# Shaping a nanobody against a pentapeptide repeat protein

Our target is a pentapeptide repeat-containing protein from Burkholderia pseudomallei, possibly just one domain of it: MSDLVHTALAALADTRTLTGIDLSDADLSGRDLSGCTFERVSLRGANLSAAQLDATRWLHCDLTGARLDGATR

Our starting binder is a nanobody of 126 residues: QVQLQESGGGLVQAGGSLRLSCAASGGIRRILSMAWFRQAPGKAREFAAGISSSGGSTDYEDSVKGRFTISRDNAKNTMYLQMNSLKPEDTAVYYCAALASIDDDTEEDEEFKLYWGKGTQVTVSS

Here is the predicted structure of the unmutated complex.
């Protein structure tokens, strides 16, 4: 798990919004990201398998090659 | 330029306590979160503790839970790590990290990056 993921998750717990961050190849599998807003976030090649994504908002994000197996909406 | 300055490291006997500080400066617009990472001799750098900007959300590596307490002074962009019941296994260089944006008149979109301090040595003797 990248050092950036730990710090980004702490930020999301506070504001439910993540903006302007490169999370390419991040391992976010199984994470509860419900209700969060992502703006200008790269998730290229990221692992979002089994993540909870209900009620999320995505603005100008890059999900090219991201894994979403079993993720909720 | 963002600067993270750690202090408070040193030599302490097992069972003792240390308090680390990290002061952030250098054109910072916003800090979203801060964290302490540590690197023991011959090992990869690993997460120890993290805290959100408001201080309302904290997280700890299992090996330090109950012994370490992370906190912030929101007015000063300063983070602390209170380390109690120290063990020889806690010996490491401790690095401050901040997920932050900077003042940049040439950039319209705010971008956040992870910035690192230079580290402070903690040595726990038996």
């Amino acid at each position: 798990m990248s050092d950036l993921v730990h710090t980004a998750l702490a930020a999301l717990a506070d504001t439910r919004t993540l903006t302007g961050i490169d999370l390419s190849d991040a391992d976010l599998s199984g994470r509860d990201l419900s209700g969060c807003t992502f703006e200008r976030v790269s998730l290229r090649g990221a692992n979002l398998s089994a993540a909870q994504l209900d009620a999320t908002r995505w603005l100008h994000c890059d999900l090219t090659g991201a894994r979403l197996d079993g993720a909720t909406r | 330029q963002v600067q993270l300055q750690e202090s408070g490291g040193g030599l302490v006997q097992a069972g003792g306590s240390l308090r680390l500080s990290c002061a952030a400066s250098g054109g910072i617009r916003r800090i979203l979160s801060m964290a302490w990472f540590r690197q023991a001799p011959g090992k990869a750098r690993e997460f120890a503790a993290g805290i959100s900007s408001s201080g309302g959300s904290t997280d700890y590596e299992d090996s330090v839970k109950g012994r370490f307490t992370i906190s912030r002074d929101n007015a000063k962009n300063t983070m602390y790590l209170q380390m109690n019941s120290l063990k020889p296994e806690d010996t490491a260089v401790y690095y401050c990290a901040a997920l932050a944006s900077i003042d940049d008149d040439t950039e319209e979109d705010e971008e956040f990056k992870l910035y690192w301090g230079k580290g402070t040595q903690v040595t726990v003797s038996s």

We number residues sequentially along each chain, without an antibody scheme. Every structure and effect here comes from computational prediction, and real binding may differ.

The site has two parts. One is a helical stretch of the target, from Asp3 to about Asp14, met by the nanobody's framework and all three CDR loops. The other lies around the target's Thr19, Gly20, Ile21 and Arg40, where a very acidic CDR3 comes alongside. We make each new design from the best so far, the working design, and compare it with that.

## The helix face

Let's begin with L114Y. The binder's Leu114, in CDR3, rests against Asp3, Leu4 and Thr7 of the target helix. The prediction is that L114Y makes it bind the target far worse. The model finds no reliable placement for this complex, so we have no new contacts to read. Perhaps a long, flat ring cannot fit where the branched leucine sits, and we keep Leu114.

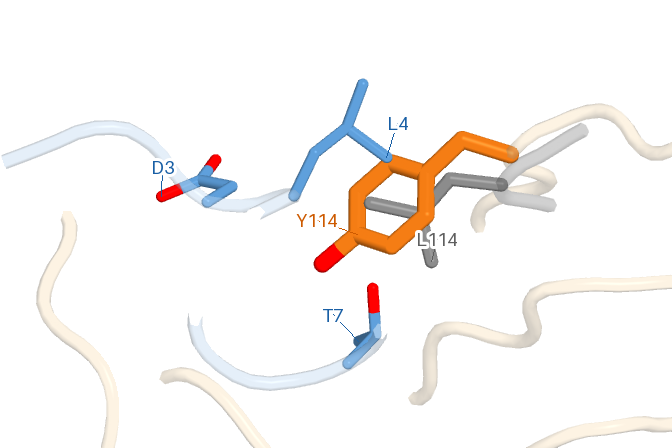
L114Y beside target Asp3, Leu4 and Thr7, with the old side chain in gray, the new one in orange and the target's residues in blue. Each close-up shows one of several predicted models, with close polar atoms joined by dashes; only those that persist from model to model count as bonds in the text.

Next comes L32Y/S52N. Leu32 in CDR1 grazes the target's Ala11 and Ile21, while Ser52 in CDR2 lies against its Asp14. If the binder takes on this pair, its predicted engagement is severely impaired. Its position on the target becomes uncertain. Both side chains grow, so crowding is plausible, but we cannot say which is responsible. Neither is kept.

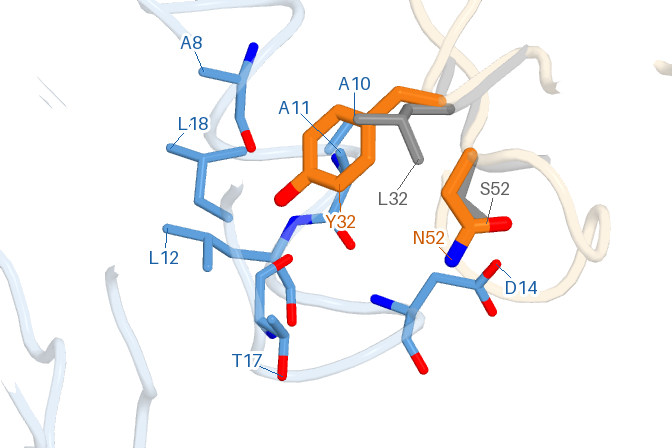
L32Y/S52N laid onto the earlier design's pose, near target Ala11, Leu12, Asp14 and Leu18.

L99A shortens a CDR3 leucine that touches the target's Thr7, Ala8 and Ile21. With L99A, the binder appears in the model to hold the target much less tightly, and no convincing arrangement emerges. Alanine's methyl group probably leaves a gap in a largely nonpolar patch, so Leu99 stays.

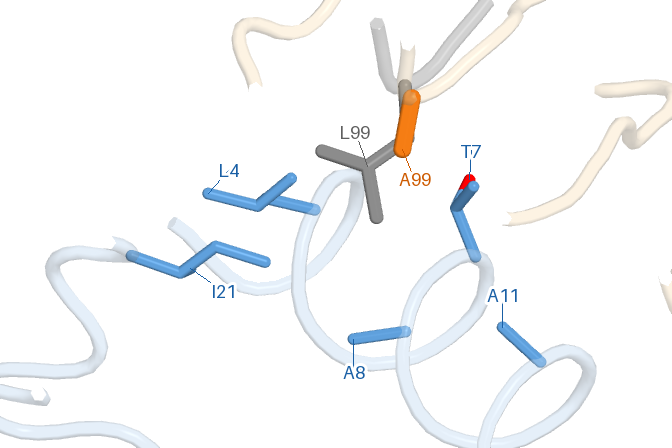
L99A with target Leu4, Thr7, Ala8, Ala11 and Ile21.

L114F returns to the binder leucine that meets the target's Asp3, Leu4 and Thr7. The forecast is much worse binding, again without a dependable pose. Phenylalanine is tyrosine without the hydroxyl, so the trouble seems to be the ring itself. We stay with the starting design.

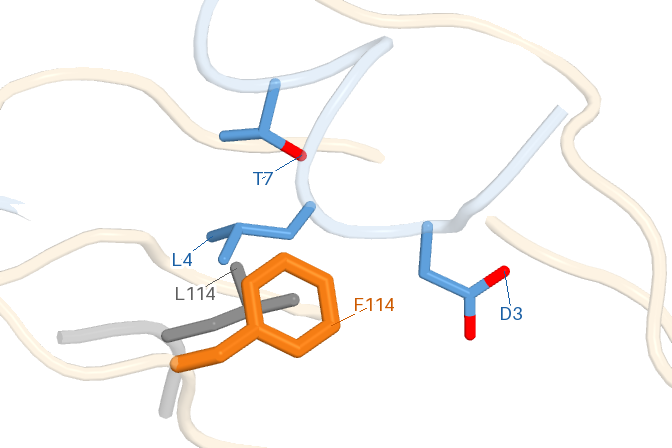
L114F with target Asp3, Leu4 and Thr7.

## CDR3 and the target's Arg40

Now consider E110S. The binder's Glu110 forms a backbone hydrogen bond with the target's Arg40. With serine here, engagement is expected to suffer badly, and the model cannot settle on a complex. A backbone bond should be able to survive a side-chain swap, so the contacts don't explain this. Glutamate may help shape the loop, and we keep it.

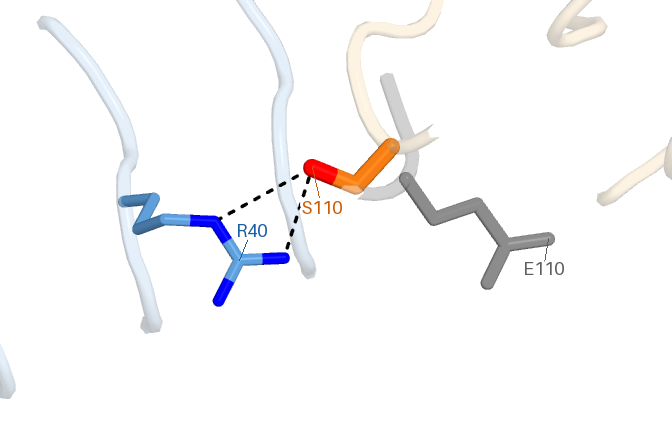
E110S beside target Arg40.

L99F/D109Y brings two rings into CDR3. The binder's Leu99 sits against the target's Thr7, Ala8 and Ile21, and its Asp109 makes a salt bridge with the target's Arg40. With these mutations, modelled binding is far weaker, and the docking is unreliable. Phenylalanine may overfill the leucine's space, or tyrosine may disturb the loop. We cannot separate the two, and we drop both.

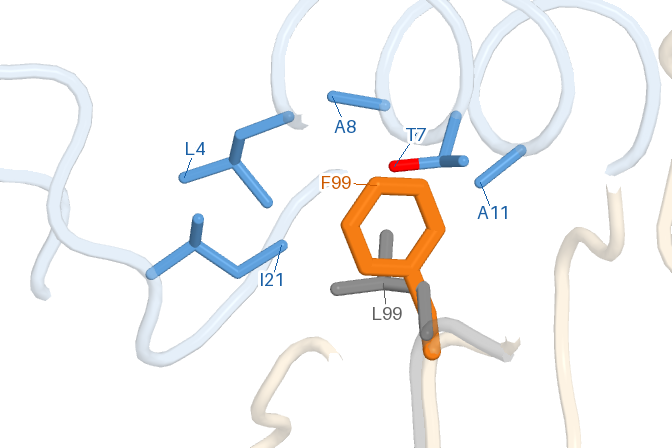
L99F laid onto the earlier design's pose, with target Leu4, Thr7, Ala8, Ala11 and Ile21.

E111K reverses a charge in CDR3, where Glu111 contacts the target's Gly20 and forms a salt bridge with its Arg40. The prediction is that E111K makes the nanobody bind better. Yet the bridge is gone and the lysine only brushes Gly20, so direct contacts don't account for the gain. Lysine may ease repulsion within the acidic loop, or suit a target that is itself somewhat acidic overall. E111K enters the working design.

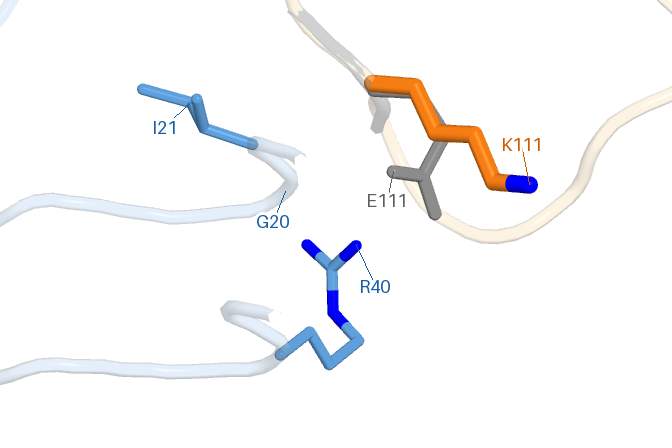
E111K with target Gly20, Ile21 and Arg40.

## Along the helix and into the loops

We now try L114F on this new background, where the binder's Leu114 still meets the target's Asp3, Leu4 and Thr7. If the binder takes on the ring, its predicted engagement is greatly impaired, with no trustworthy placement. Lys111 apparently does nothing to make room here, and leucine remains.

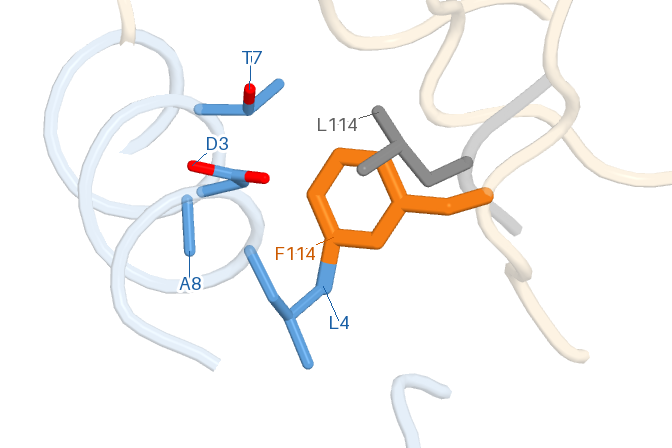
L114F with target Asp3, Leu4, Thr7 and Ala8.

A35M lengthens a CDR1 residue that only just reaches the target's Thr7. With A35M, the binder appears to bind far less tightly in the model. Methionine does contact the target's His6 and Thr7, but the binder's Ser33 loses touch with target Ala11. The longer side chain may wedge the helix out of position, so added contact need not mean a better fit. We keep alanine.

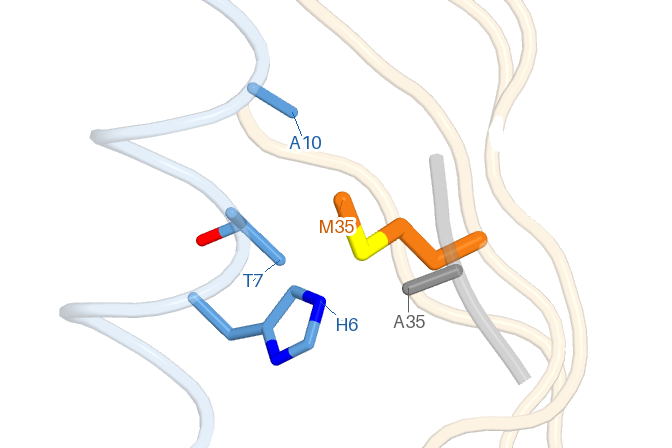
A35M with target His6, Thr7 and Ala10.

S54K/F112K changes both parts of the interface. Ser54 in CDR2 hydrogen bonds to the target's Asp14 through backbone and side chain. Phe112 in CDR3 lies against the target's Thr19 and Ile21, and pairs backbone to backbone with its Gly20. The pair is predicted to make binding far worse, and the complex is left unresolved. Lysine might disrupt the short polar contacts at Asp14 or sit poorly against nonpolar Ile21. Either could be the cause, and neither mutation goes forward.

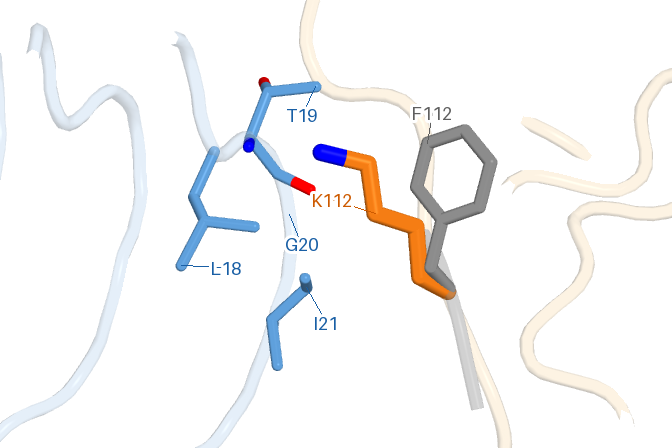
F112K laid onto the earlier design's pose, with target Leu18, Thr19, Gly20 and Ile21.

Next is D109E/K111L. In the working design, Asp109 touches the target's Arg40 without a salt bridge, and Lys111 skims its Gly20. If the binder takes on both, its engagement is expected to be impaired. Glu109 makes a salt bridge with Arg40 and Leu111 settles against Gly20, while the binder's Phe112 loses target Thr19. Giving up the positive charge may outweigh the new contacts, though the pair cannot prove that. We leave both out.

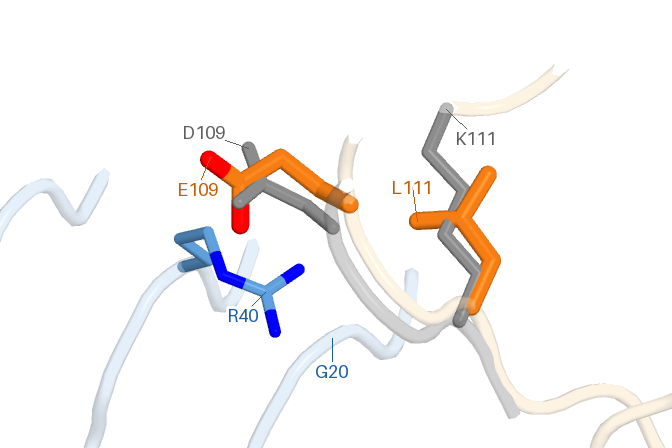
D109E/K111L with target Gly20 and Arg40.

## CDR1, CDR3 and the helix

S33Y replaces a CDR1 serine that hydrogen bonds to the backbone of the target's Thr7 and touches its Ala10 and Ala11. With S33Y, the binder is predicted to bind more tightly. The tyrosine gives up that bond and lies across all three residues. Elsewhere, binder Ser54 loses its backbone bond to target Asp14, and binder Leu99 and Phe112 lose target Thr7 and Thr19, respectively. The small alanines probably offer a flat surface that suits a ring well enough to repay those losses. We carry S33Y forward.

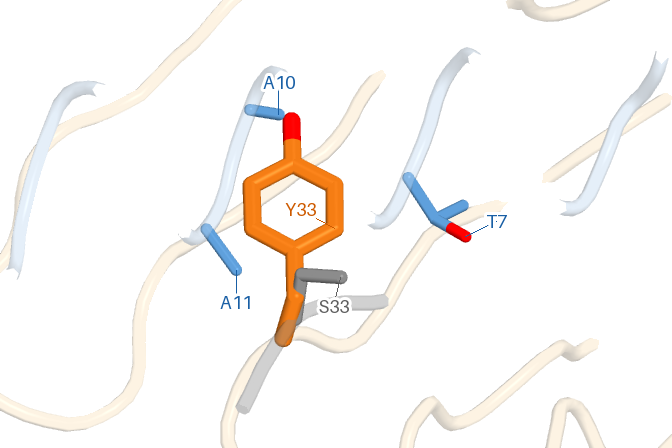
S33Y with target Thr7, Ala10 and Ala11.

Y33T swaps that ring over the target's Thr7, Ala10 and Ala11 for a small polar side chain. The forecast is worse binding. Threonine touches Thr7 and hydrogen bonds to the backbone of both Thr7 and Ala11. The binder's Ser52 also gains a bond to target Asp14, and its Leu99 regains Thr7. Broad coverage of this patch seems to be worth more than extra hydrogen bonds, so tyrosine stays.

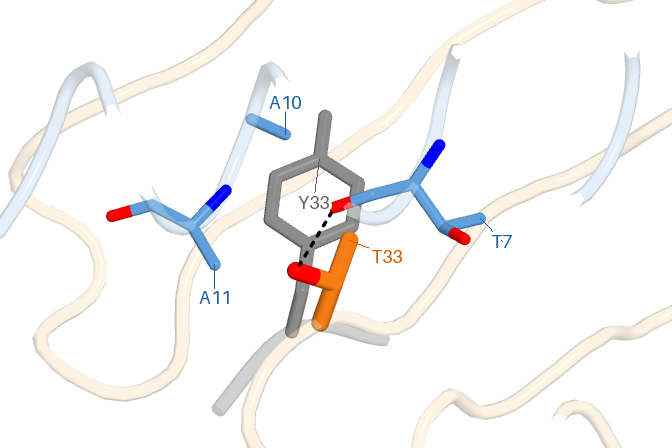
Y33T with target Thr7, Ala10 and Ala11.

L114S puts a small polar residue where the binder's leucine meets the target's Asp3, Leu4 and Thr7. If the binder takes on serine, its computed engagement falls sharply, and no credible pose remains. Both larger and smaller replacements fare badly, which suggests a space closely matched to leucine. The working design is unchanged.

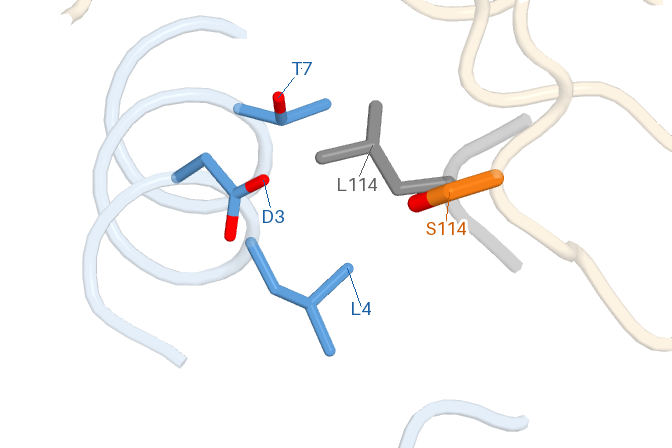
L114S with target Asp3, Leu4 and Thr7.

## The loop around Gly20 and the end of the helix

K111R exchanges one positive residue for another, where the binder's lysine makes only glancing contact with the target's Gly20. With K111R, the binder appears in the model to bind about as tightly. Arginine touches Gly20 just as lightly, which fits the idea that charge matters more than shape here. With nothing gained, we keep lysine.

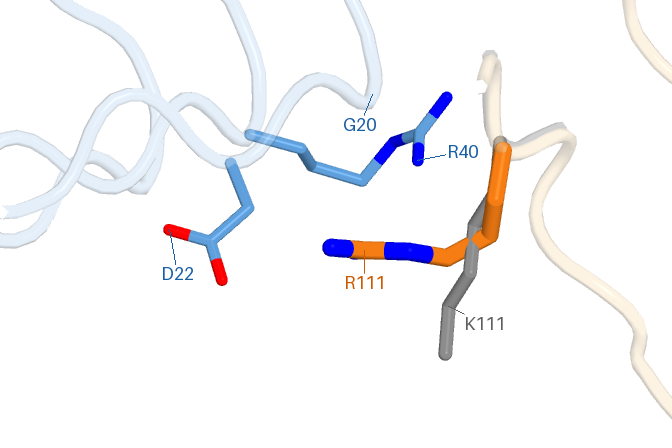
K111R with target Gly20, Asp22 and Arg40.

Now take D59Y/L99E. Asp59 in CDR2 grazes the target's His6, and Leu99 in CDR3 at this point rests on its Ala8. The prediction is that the pair makes binding far worse, and the binder has no well-defined seat. Burying glutamate in a nonpolar patch would be costly, though the tyrosine may also contribute. Neither is retained.

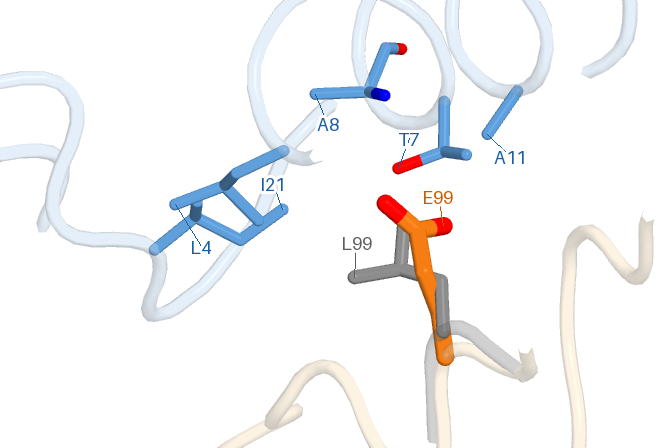
L99E laid onto the earlier design's pose, with target Leu4, Thr7, Ala8, Ala11 and Ile21.

D109R/F112T alters two CDR3 residues. Asp109 again has its salt bridge to the target's Arg40, while Phe112 pairs with the backbone of the target's Gly20 and touches its Ile21. If the binder takes on both, its predicted engagement is enhanced. Thr112 keeps those contacts and adds a hydrogen bond to the backbone of target Thr19. Arg109 lies against Arg40 despite their like charges. Elsewhere in the binder, Ser53 gains a bond to target Asp14, Leu99 regains target Thr7, and Glu110 reaches target Thr19.

Threonine may suit the exposed backbone of the target strand, and arginine may further offset the acidity of CDR3. We cannot credit either alone, and both join the working design.

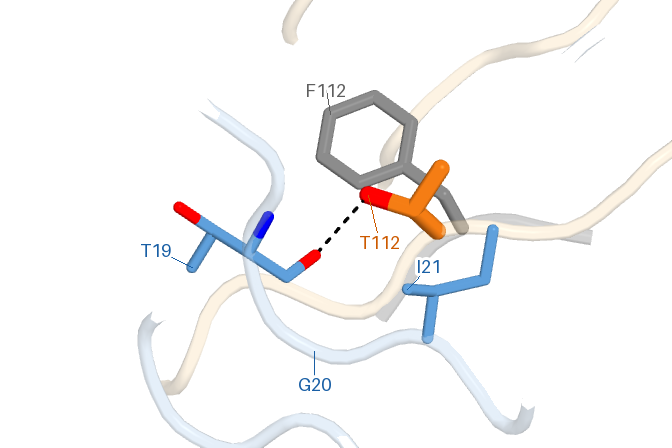
F112T with target Thr19, Gly20 and Ile21.

Y33M puts a flexible nonpolar chain in place of the binder's ring on target Thr7, Ala10 and Ala11. With Y33M, modelled binding is far less tight. Methionine reaches the same three residues, but the binder's Leu32, Phe37 and Ser53 lose the target's Ala11, Thr7 and Asp14, respectively. A rigid ring may seat the helix in a way that methionine cannot, so we keep Tyr33.

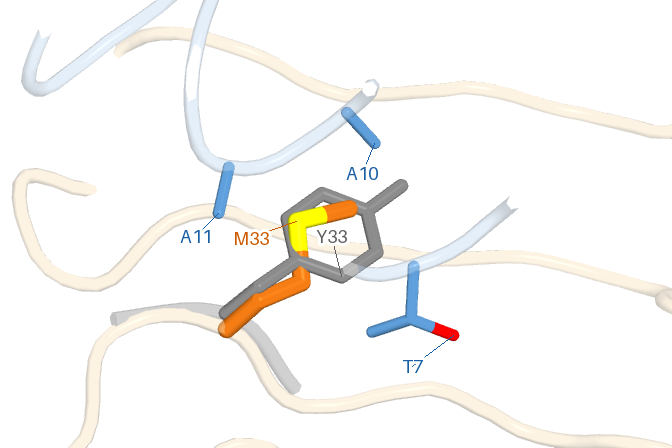
Y33M with target Thr7, Ala10 and Ala11.

S53N changes the CDR2 serine that hydrogen bonds to the target's Asp14. The prediction is that the nanobody binds about the same. Asparagine loses the bond and only brushes Asp14, so that bond seems dispensable, perhaps because neighboring CDR2 serines also meet this aspartate. Ser53 stays.

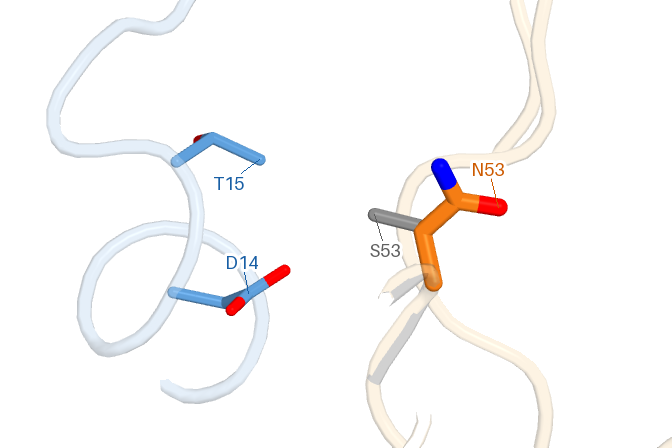
S53N with target Asp14 and Thr15.

## What this target wants

The best design overall carries S33Y/D109R/E111K/F112T. It is predicted to bind far better than the start, with a confidently modelled interface.

Here is its sequence: QVQLQESGGGLVQAGGSLRLSCAASGGIRRILYMAWFRQAPGKAREFAAGISSSGGSTDYEDSVKGRFTISRDNAKNTMYLQMNSLKPEDTAVYYCAALASIDDDTEEREKTKLYWGKGTQVTVSS

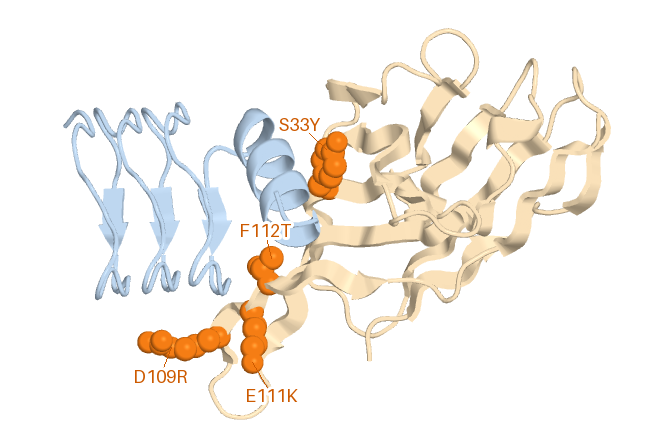
The final complex, with the target in pale blue, the binder in pale orange and the side chains that differ from the start as orange spheres.

On the target helix, the predictions favor a close fit of shape. They favor leucine at binder positions 99 and 114, against the target's Leu4, Thr7 and Ala8, and tyrosine at 33, spread over its Thr7, Ala10 and Ala11. Binder position 35 does better with alanine than with methionine. Around these, framework Phe37, Phe47 and Trp116 contact the helix, framework Arg45 forms a salt bridge with target Asp3, and the CDR2 serines meet target Asp14. Of these surrounding residues, only Ser53 is tested alone.

Beside the target's strand and Arg40, the predictions favor backbone hydrogen bonding and a less acidic CDR3. That means lysine or arginine at binder position 111, and Arg109 with Thr112 as a pair, while Glu110 stays in place.

They argue against rings or serine at binder position 114, against shrinking Leu99, and against trading Tyr33 for a small or flexible residue. They also give us no reason to chase salt bridges with the target's Arg40, since the best design has none.